Designing a nanobody against precorrin-2 dehydrogenase

This site on precorrin-2 dehydrogenase, from the Terrabacteria group, sets arginines close to acidic residues, across helices, a strand and a glycine-rich loop. A binder has to accommodate both charges and repay the cost of stripping water from polar groups. All structures and binding effects here are computed, and none of these nanobodies has been made or assayed.

Target sequence: MTQNTPHFPLFVDLTGKRCVVVGGGPVAARRADVLARFGAAVTVVSPVWSGSAGNIQWLRRPYAPGDLDGAYLAIAATDRRDVNHRVGCDARALGIPVAVADRREECTFFFPAVCEGGGAVAGVISQEGTDHQRAAEAAKAIRTALEGLD

Starting nanobody: EVQLVESGGGLVQPGGSLRLSCAASGFKISYREMSWVRQAPGKGLEWIGRINQRGFLVYNPSLKSLVTISRDNSKNTLYLQMNSLRAEDTATYYCARVRPYDPNEPYDDLSNMDYWGQGTTVTVSS

Numbering is sequential along each chain and follows no antibody scheme. Initially, the binder's CDR1 lies against the target's Gly118 loop, CDR2 sits around target Arg37, and CDR3 reaches the helices carrying target Arg30 and Arg143.

The first variant, D102N, neutralizes a CDR3 aspartate that forms a salt bridge with target Arg143. Predicted binding is essentially unchanged, and the starting design stays. The asparagine only grazes Arg143, suggesting that this bridge is worth little on balance.

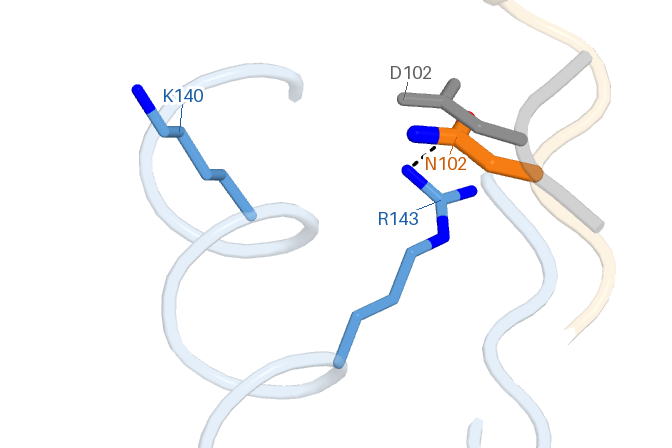
D102N beside target Lys140 and Arg143, with the old side chain gray, the new one orange and target residues blue. Throughout, dashed lines are the polar contacts of just the one model drawn; only those that persist from model to model count as bonds in the text.

Y31R replaces a CDR1 tyrosine that rests against target Gly118, Gly119 and Asp150. The swap is predicted to weaken binding and is dropped. The variant cannot be placed reliably, but a flexible, charged chain may cover exposed glycine backbone less well than a flat ring.

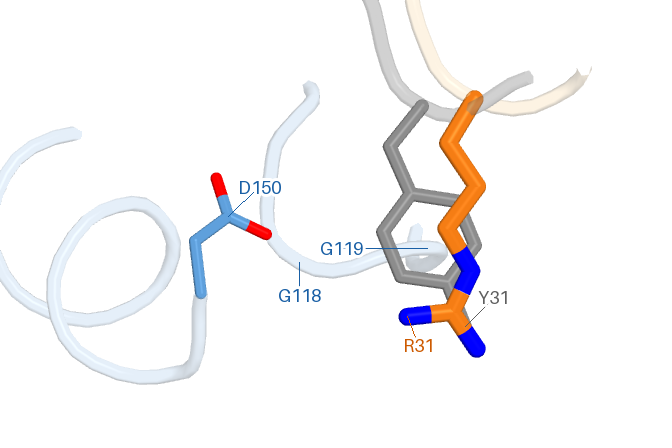
Y31R with target Gly118, Gly119 and Asp150.

Y31Q puts a neutral amide against the same loop. The predicted loss is large, again with no dependable pose, so the tyrosine stays. Positive charge alone cannot explain both results, which points toward the missing ring.

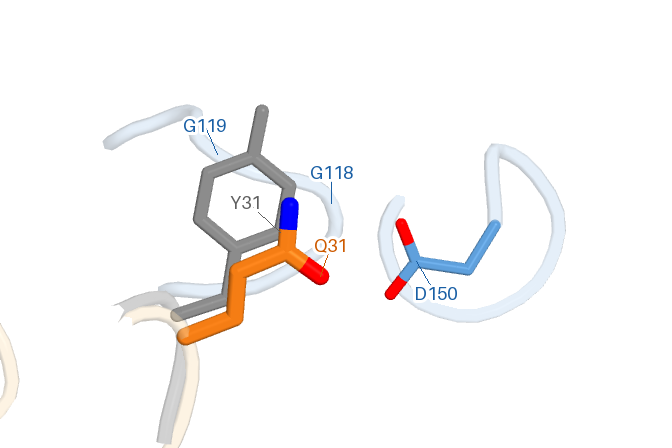
Y31Q with target Gly118, Gly119 and Asp150.

Y31L tries a hydrophobic side chain there, together with V58Y at a CDR2 valine touching target Gly54. The modelled interaction gets much weaker, its geometry is uncertain, and neither swap is kept. This fits a preference for a ring at binder position 31, although V58Y may share the blame.

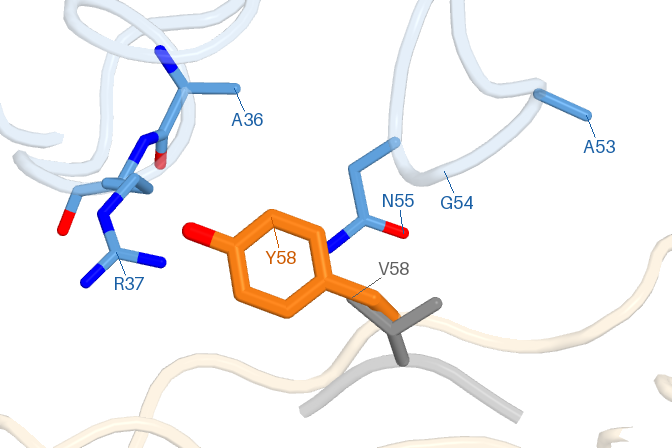
V58Y with target Ala36, Arg37, Ala53, Gly54 and Asn55.

F56I and L57E alter CDR2, where the phenylalanine lies against target Phe38 and Gly39 and the leucine makes a backbone hydrogen bond to target Asn55. The pair is predicted to strengthen binding, giving the best design so far. Binder Ile56 touches only Gly39, and Glu57 retains the backbone bond. These contacts do not explain the gain, and neither swap can be credited alone.

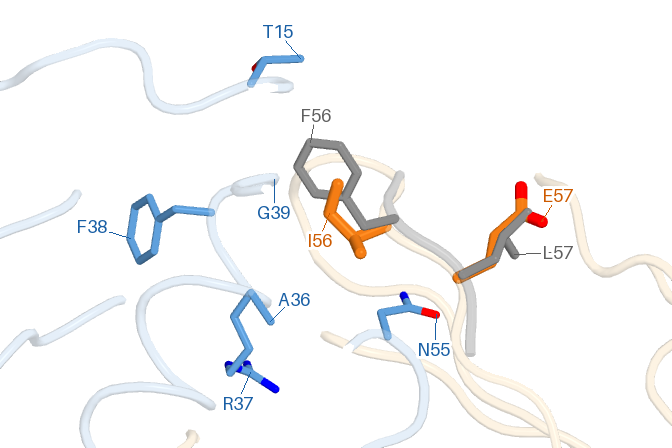
F56I and L57E with target Thr15, Ala36, Arg37, Phe38, Gly39 and Asn55.

F27Y adds a hydroxyl to a CDR1 ring that has no persistent contact with the target. Predicted binding holds level, and the phenylalanine stays. The tyrosine finds no lasting partner either, which probably explains the indifference.

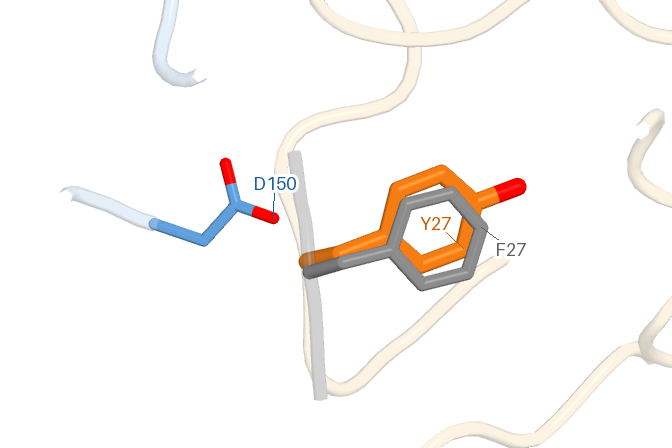
F27Y with target Asp150.

D102N is now tried with the altered CDR2, where the aspartate both leans on and pairs with target Arg143. The modelled interaction hardly changes, so the swap is set aside. The asparagine has no stable contact, while a new salt bridge between binder Arg32 and target Asp150 may compensate.

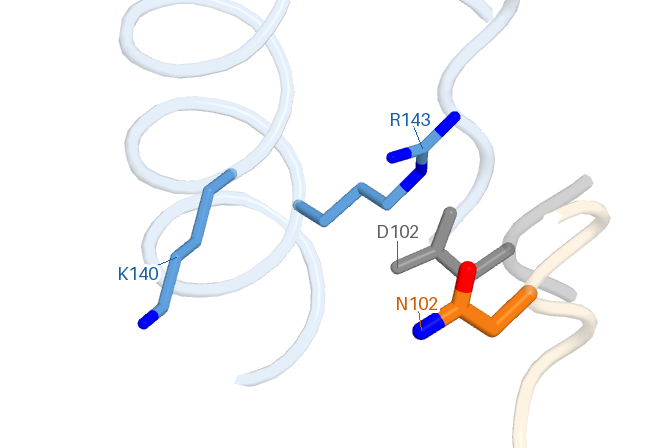
D102N with target Lys140 and Arg143.

P103S replaces a CDR3 proline nestled against the target's helical Arg30 and Val34. The result is a predicted gain, and the swap is carried forward. The pose shifts, and the serine hydrogen-bonds to the backbone of target Val114 through both its own backbone and its side chain. Proline has neither an amide hydrogen nor a hydroxyl, so serine plausibly allows pairing with this strand. Binder Tyr31 also gains a backbone bond to target Gly118, and binder Arg32 pairs with target Asp150, while binder Ile56 and Glu57 lose their contacts.

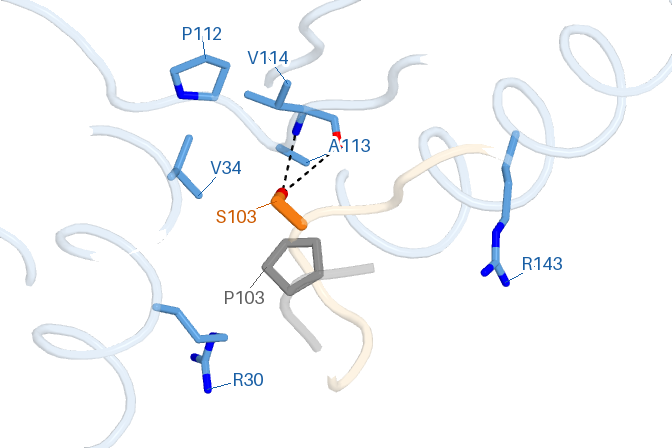
P103S with target Arg30, Val34, Pro112, Ala113, Val114 and Arg143.

R97Q removes the charge from a CDR3 arginine that now forms a salt bridge with target Asp150. Binding is predicted to weaken, so the arginine remains. Glutamine makes no consistent contact, and the bond from binder Tyr31 to target Gly118 disappears. The charge pair probably helps seat this side of the interface.

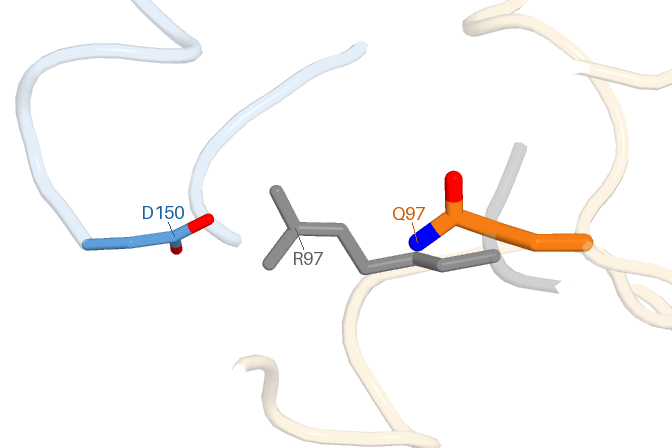
R97Q with target Asp150.

R97K offers target Asp150 a different cation, while R99S removes a CDR3 arginine that pairs with target Glu147 and lies against the like-charged target Arg143. A large predicted loss follows, and both swaps are discarded. No trustworthy pose emerges. Disrupted pairing with the two acids is a reasonable guess, but the swaps' effects cannot be separated.

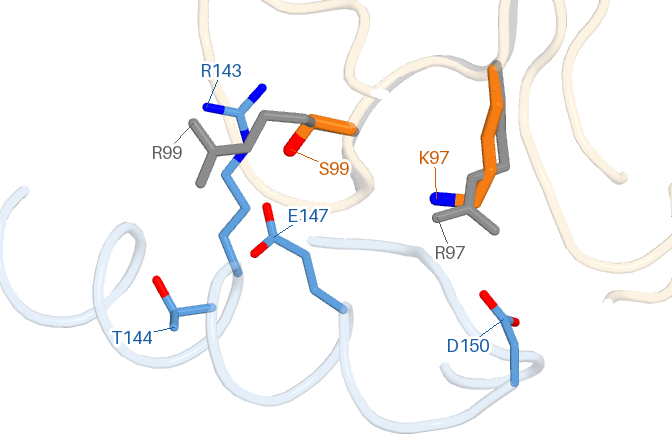
R97K and R99S laid onto the earlier design's pose, with target Arg143, Thr144, Glu147 and Asp150.

P100A changes a CDR3 proline that touches target Gly117, Arg143, Leu146 and Glu147 and makes a backbone hydrogen bond to Arg143. The modelled interaction gets stronger, making this the best design so far. Alanine still touches Arg143 and Glu147, but its backbone now bonds to Glu147, and binder Asp102 reaches target Ala139. A small residue with a free backbone amide may let the loop settle better against the helix.

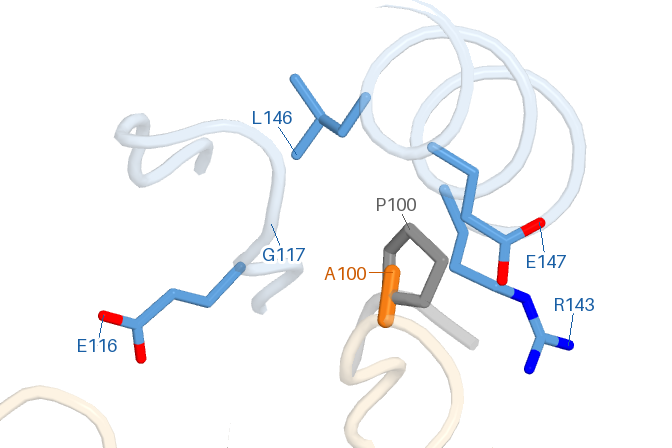
P100A with target Glu116, Gly117, Arg143, Leu146 and Glu147.

R54F replaces a CDR2 arginine that pairs with target Glu116, contacts target Phe38 and hydrogen-bonds to the backbone of target Arg37, despite their like charges. It is predicted to weaken binding sharply and is not kept. Phenylalanine maintains none of these contacts, suggesting that the arginine's polar bonds far outweigh any repulsion.

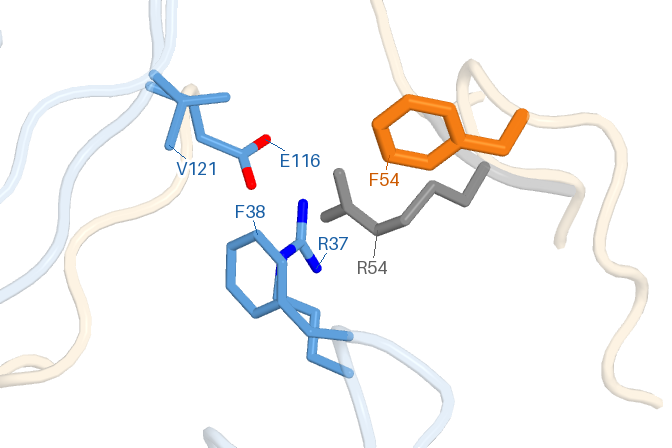
R54F with target Arg37, Phe38, Glu116 and Val121.

Y101E and D102A come together in CDR3. The tyrosine lies against target Arg37, Val114 and Glu116, bonding backbone to backbone with Glu116, and the aspartate touches target Ala139 and Arg143. The modelled interaction becomes far weaker, and the pair is dropped. In a shifted pose, the glutamate merely brushes Arg143 and the alanine Arg37. Losing the tyrosine's hold on the strand is a likely cause, though neither swap is tested alone.

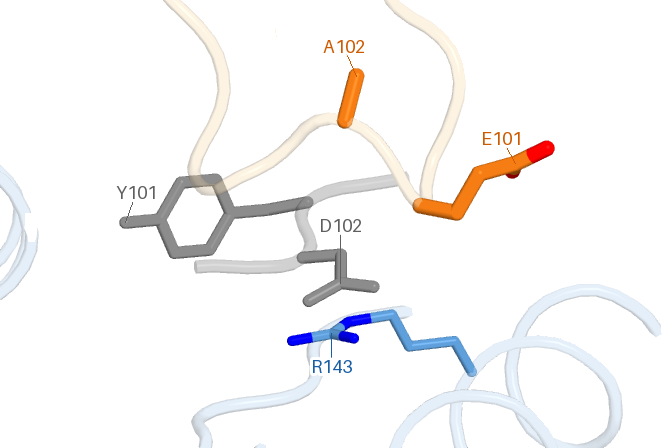
Y101E and D102A with target Arg143, the old binder laid onto the new pose.

D102N returns alongside D114L. Binder Asp102 touches target Ala139 and Arg143, while binder Asp114, also in CDR3, sits near the like-charged target Glu147. Together they bring a predicted gain and are kept. The asparagine adds contact with target Cys115, and the leucine rests against Glu147. Binder Arg32 gains hydrogen bonds to the backbone of target Leu146 and Glu147, although binder Arg99 loses its salt bridge. Relief of acid-to-acid repulsion is plausible, since D102N alone was neutral, but those comparisons used a different CDR3.

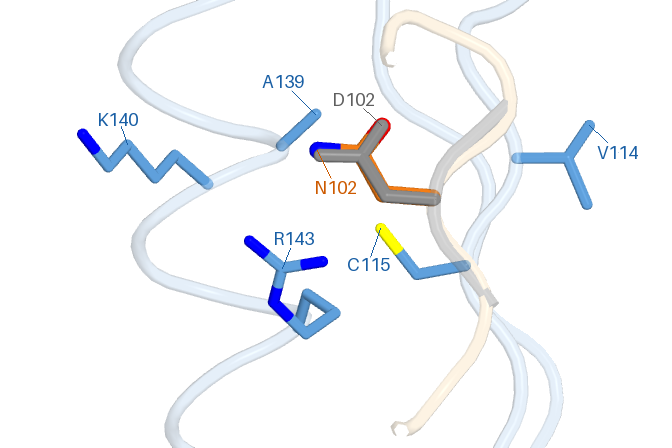
D102N with target Val114, Cys115, Ala139, Lys140 and Arg143.

A100E lengthens and charges the alanine lying against target Arg143, Leu146 and Glu147. Predicted binding falls steeply, so alanine stays. Glutamate reaches further, to target Glu116 and Gly117, but brings its charge close to Glu147, and binder Arg32 loses its bonds to the Leu146 and Glu147 backbone. Repulsion and crowding probably outweigh the added contact.

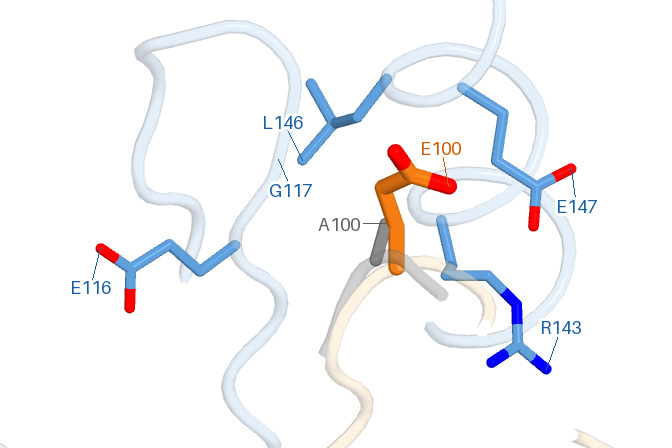
A100E with target Glu116, Gly117, Arg143, Leu146 and Glu147.

E57T changes a CDR2 residue that now has no regular target partner, and L114A trims the leucine touching target Glu147. Predicted binding is about the same, and neither swap is adopted. Threonine remains unengaged and alanine scarcely reaches Glu147. This hints that removing the acid at binder position 114 matters more than adding bulk.

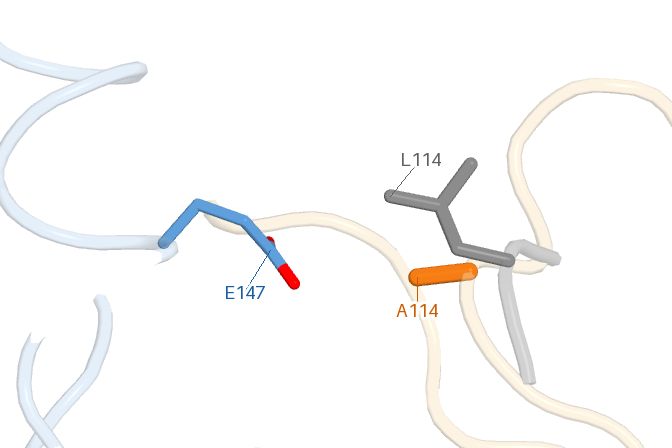
L114A with target Glu147.

The best design overall carries F56I, L57E, P100A, D102N, P103S and D114L. It is predicted to bind far more strongly than the starting nanobody, with a confidently modelled interface.

Final nanobody: EVQLVESGGGLVQPGGSLRLSCAASGFKISYREMSWVRQAPGKGLEWIGRINQRGIEVYNPSLKSLVTISRDNSKNTLYLQMNSLRAEDTATYYCARVRAYNSNEPYDDLSNMLYWGQGTTVTVSS

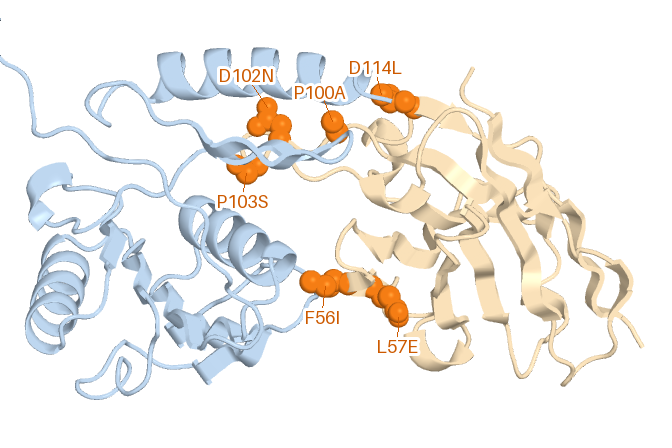
The final complex, with the target pale blue, the binder pale orange and side chains that differ from the start as orange spheres.

The predictions favor a binder whose CDR3 pairs with the target's strand at Val114 and Glu116, using a small hydrogen-bonding residue such as Ser103 and retaining Tyr101. They also favor a small Ala100 against the target helix and an aromatic Tyr31 over the glycine loop. Binder Arg54 and Arg97 supply positive partners for target Glu116 and Asp150, respectively. Binder Arg32 and Glu33 form further salt bridges, though neither is varied here.

Neutral residues suit binder positions 102 and 114, and position 57 appears tolerant. The changes to avoid are glutamate at binder position 100, loss of the ring at 31, removal of the arginine at 54 or 97, and the paired swaps tried at 97 and 99 or at 101 and 102.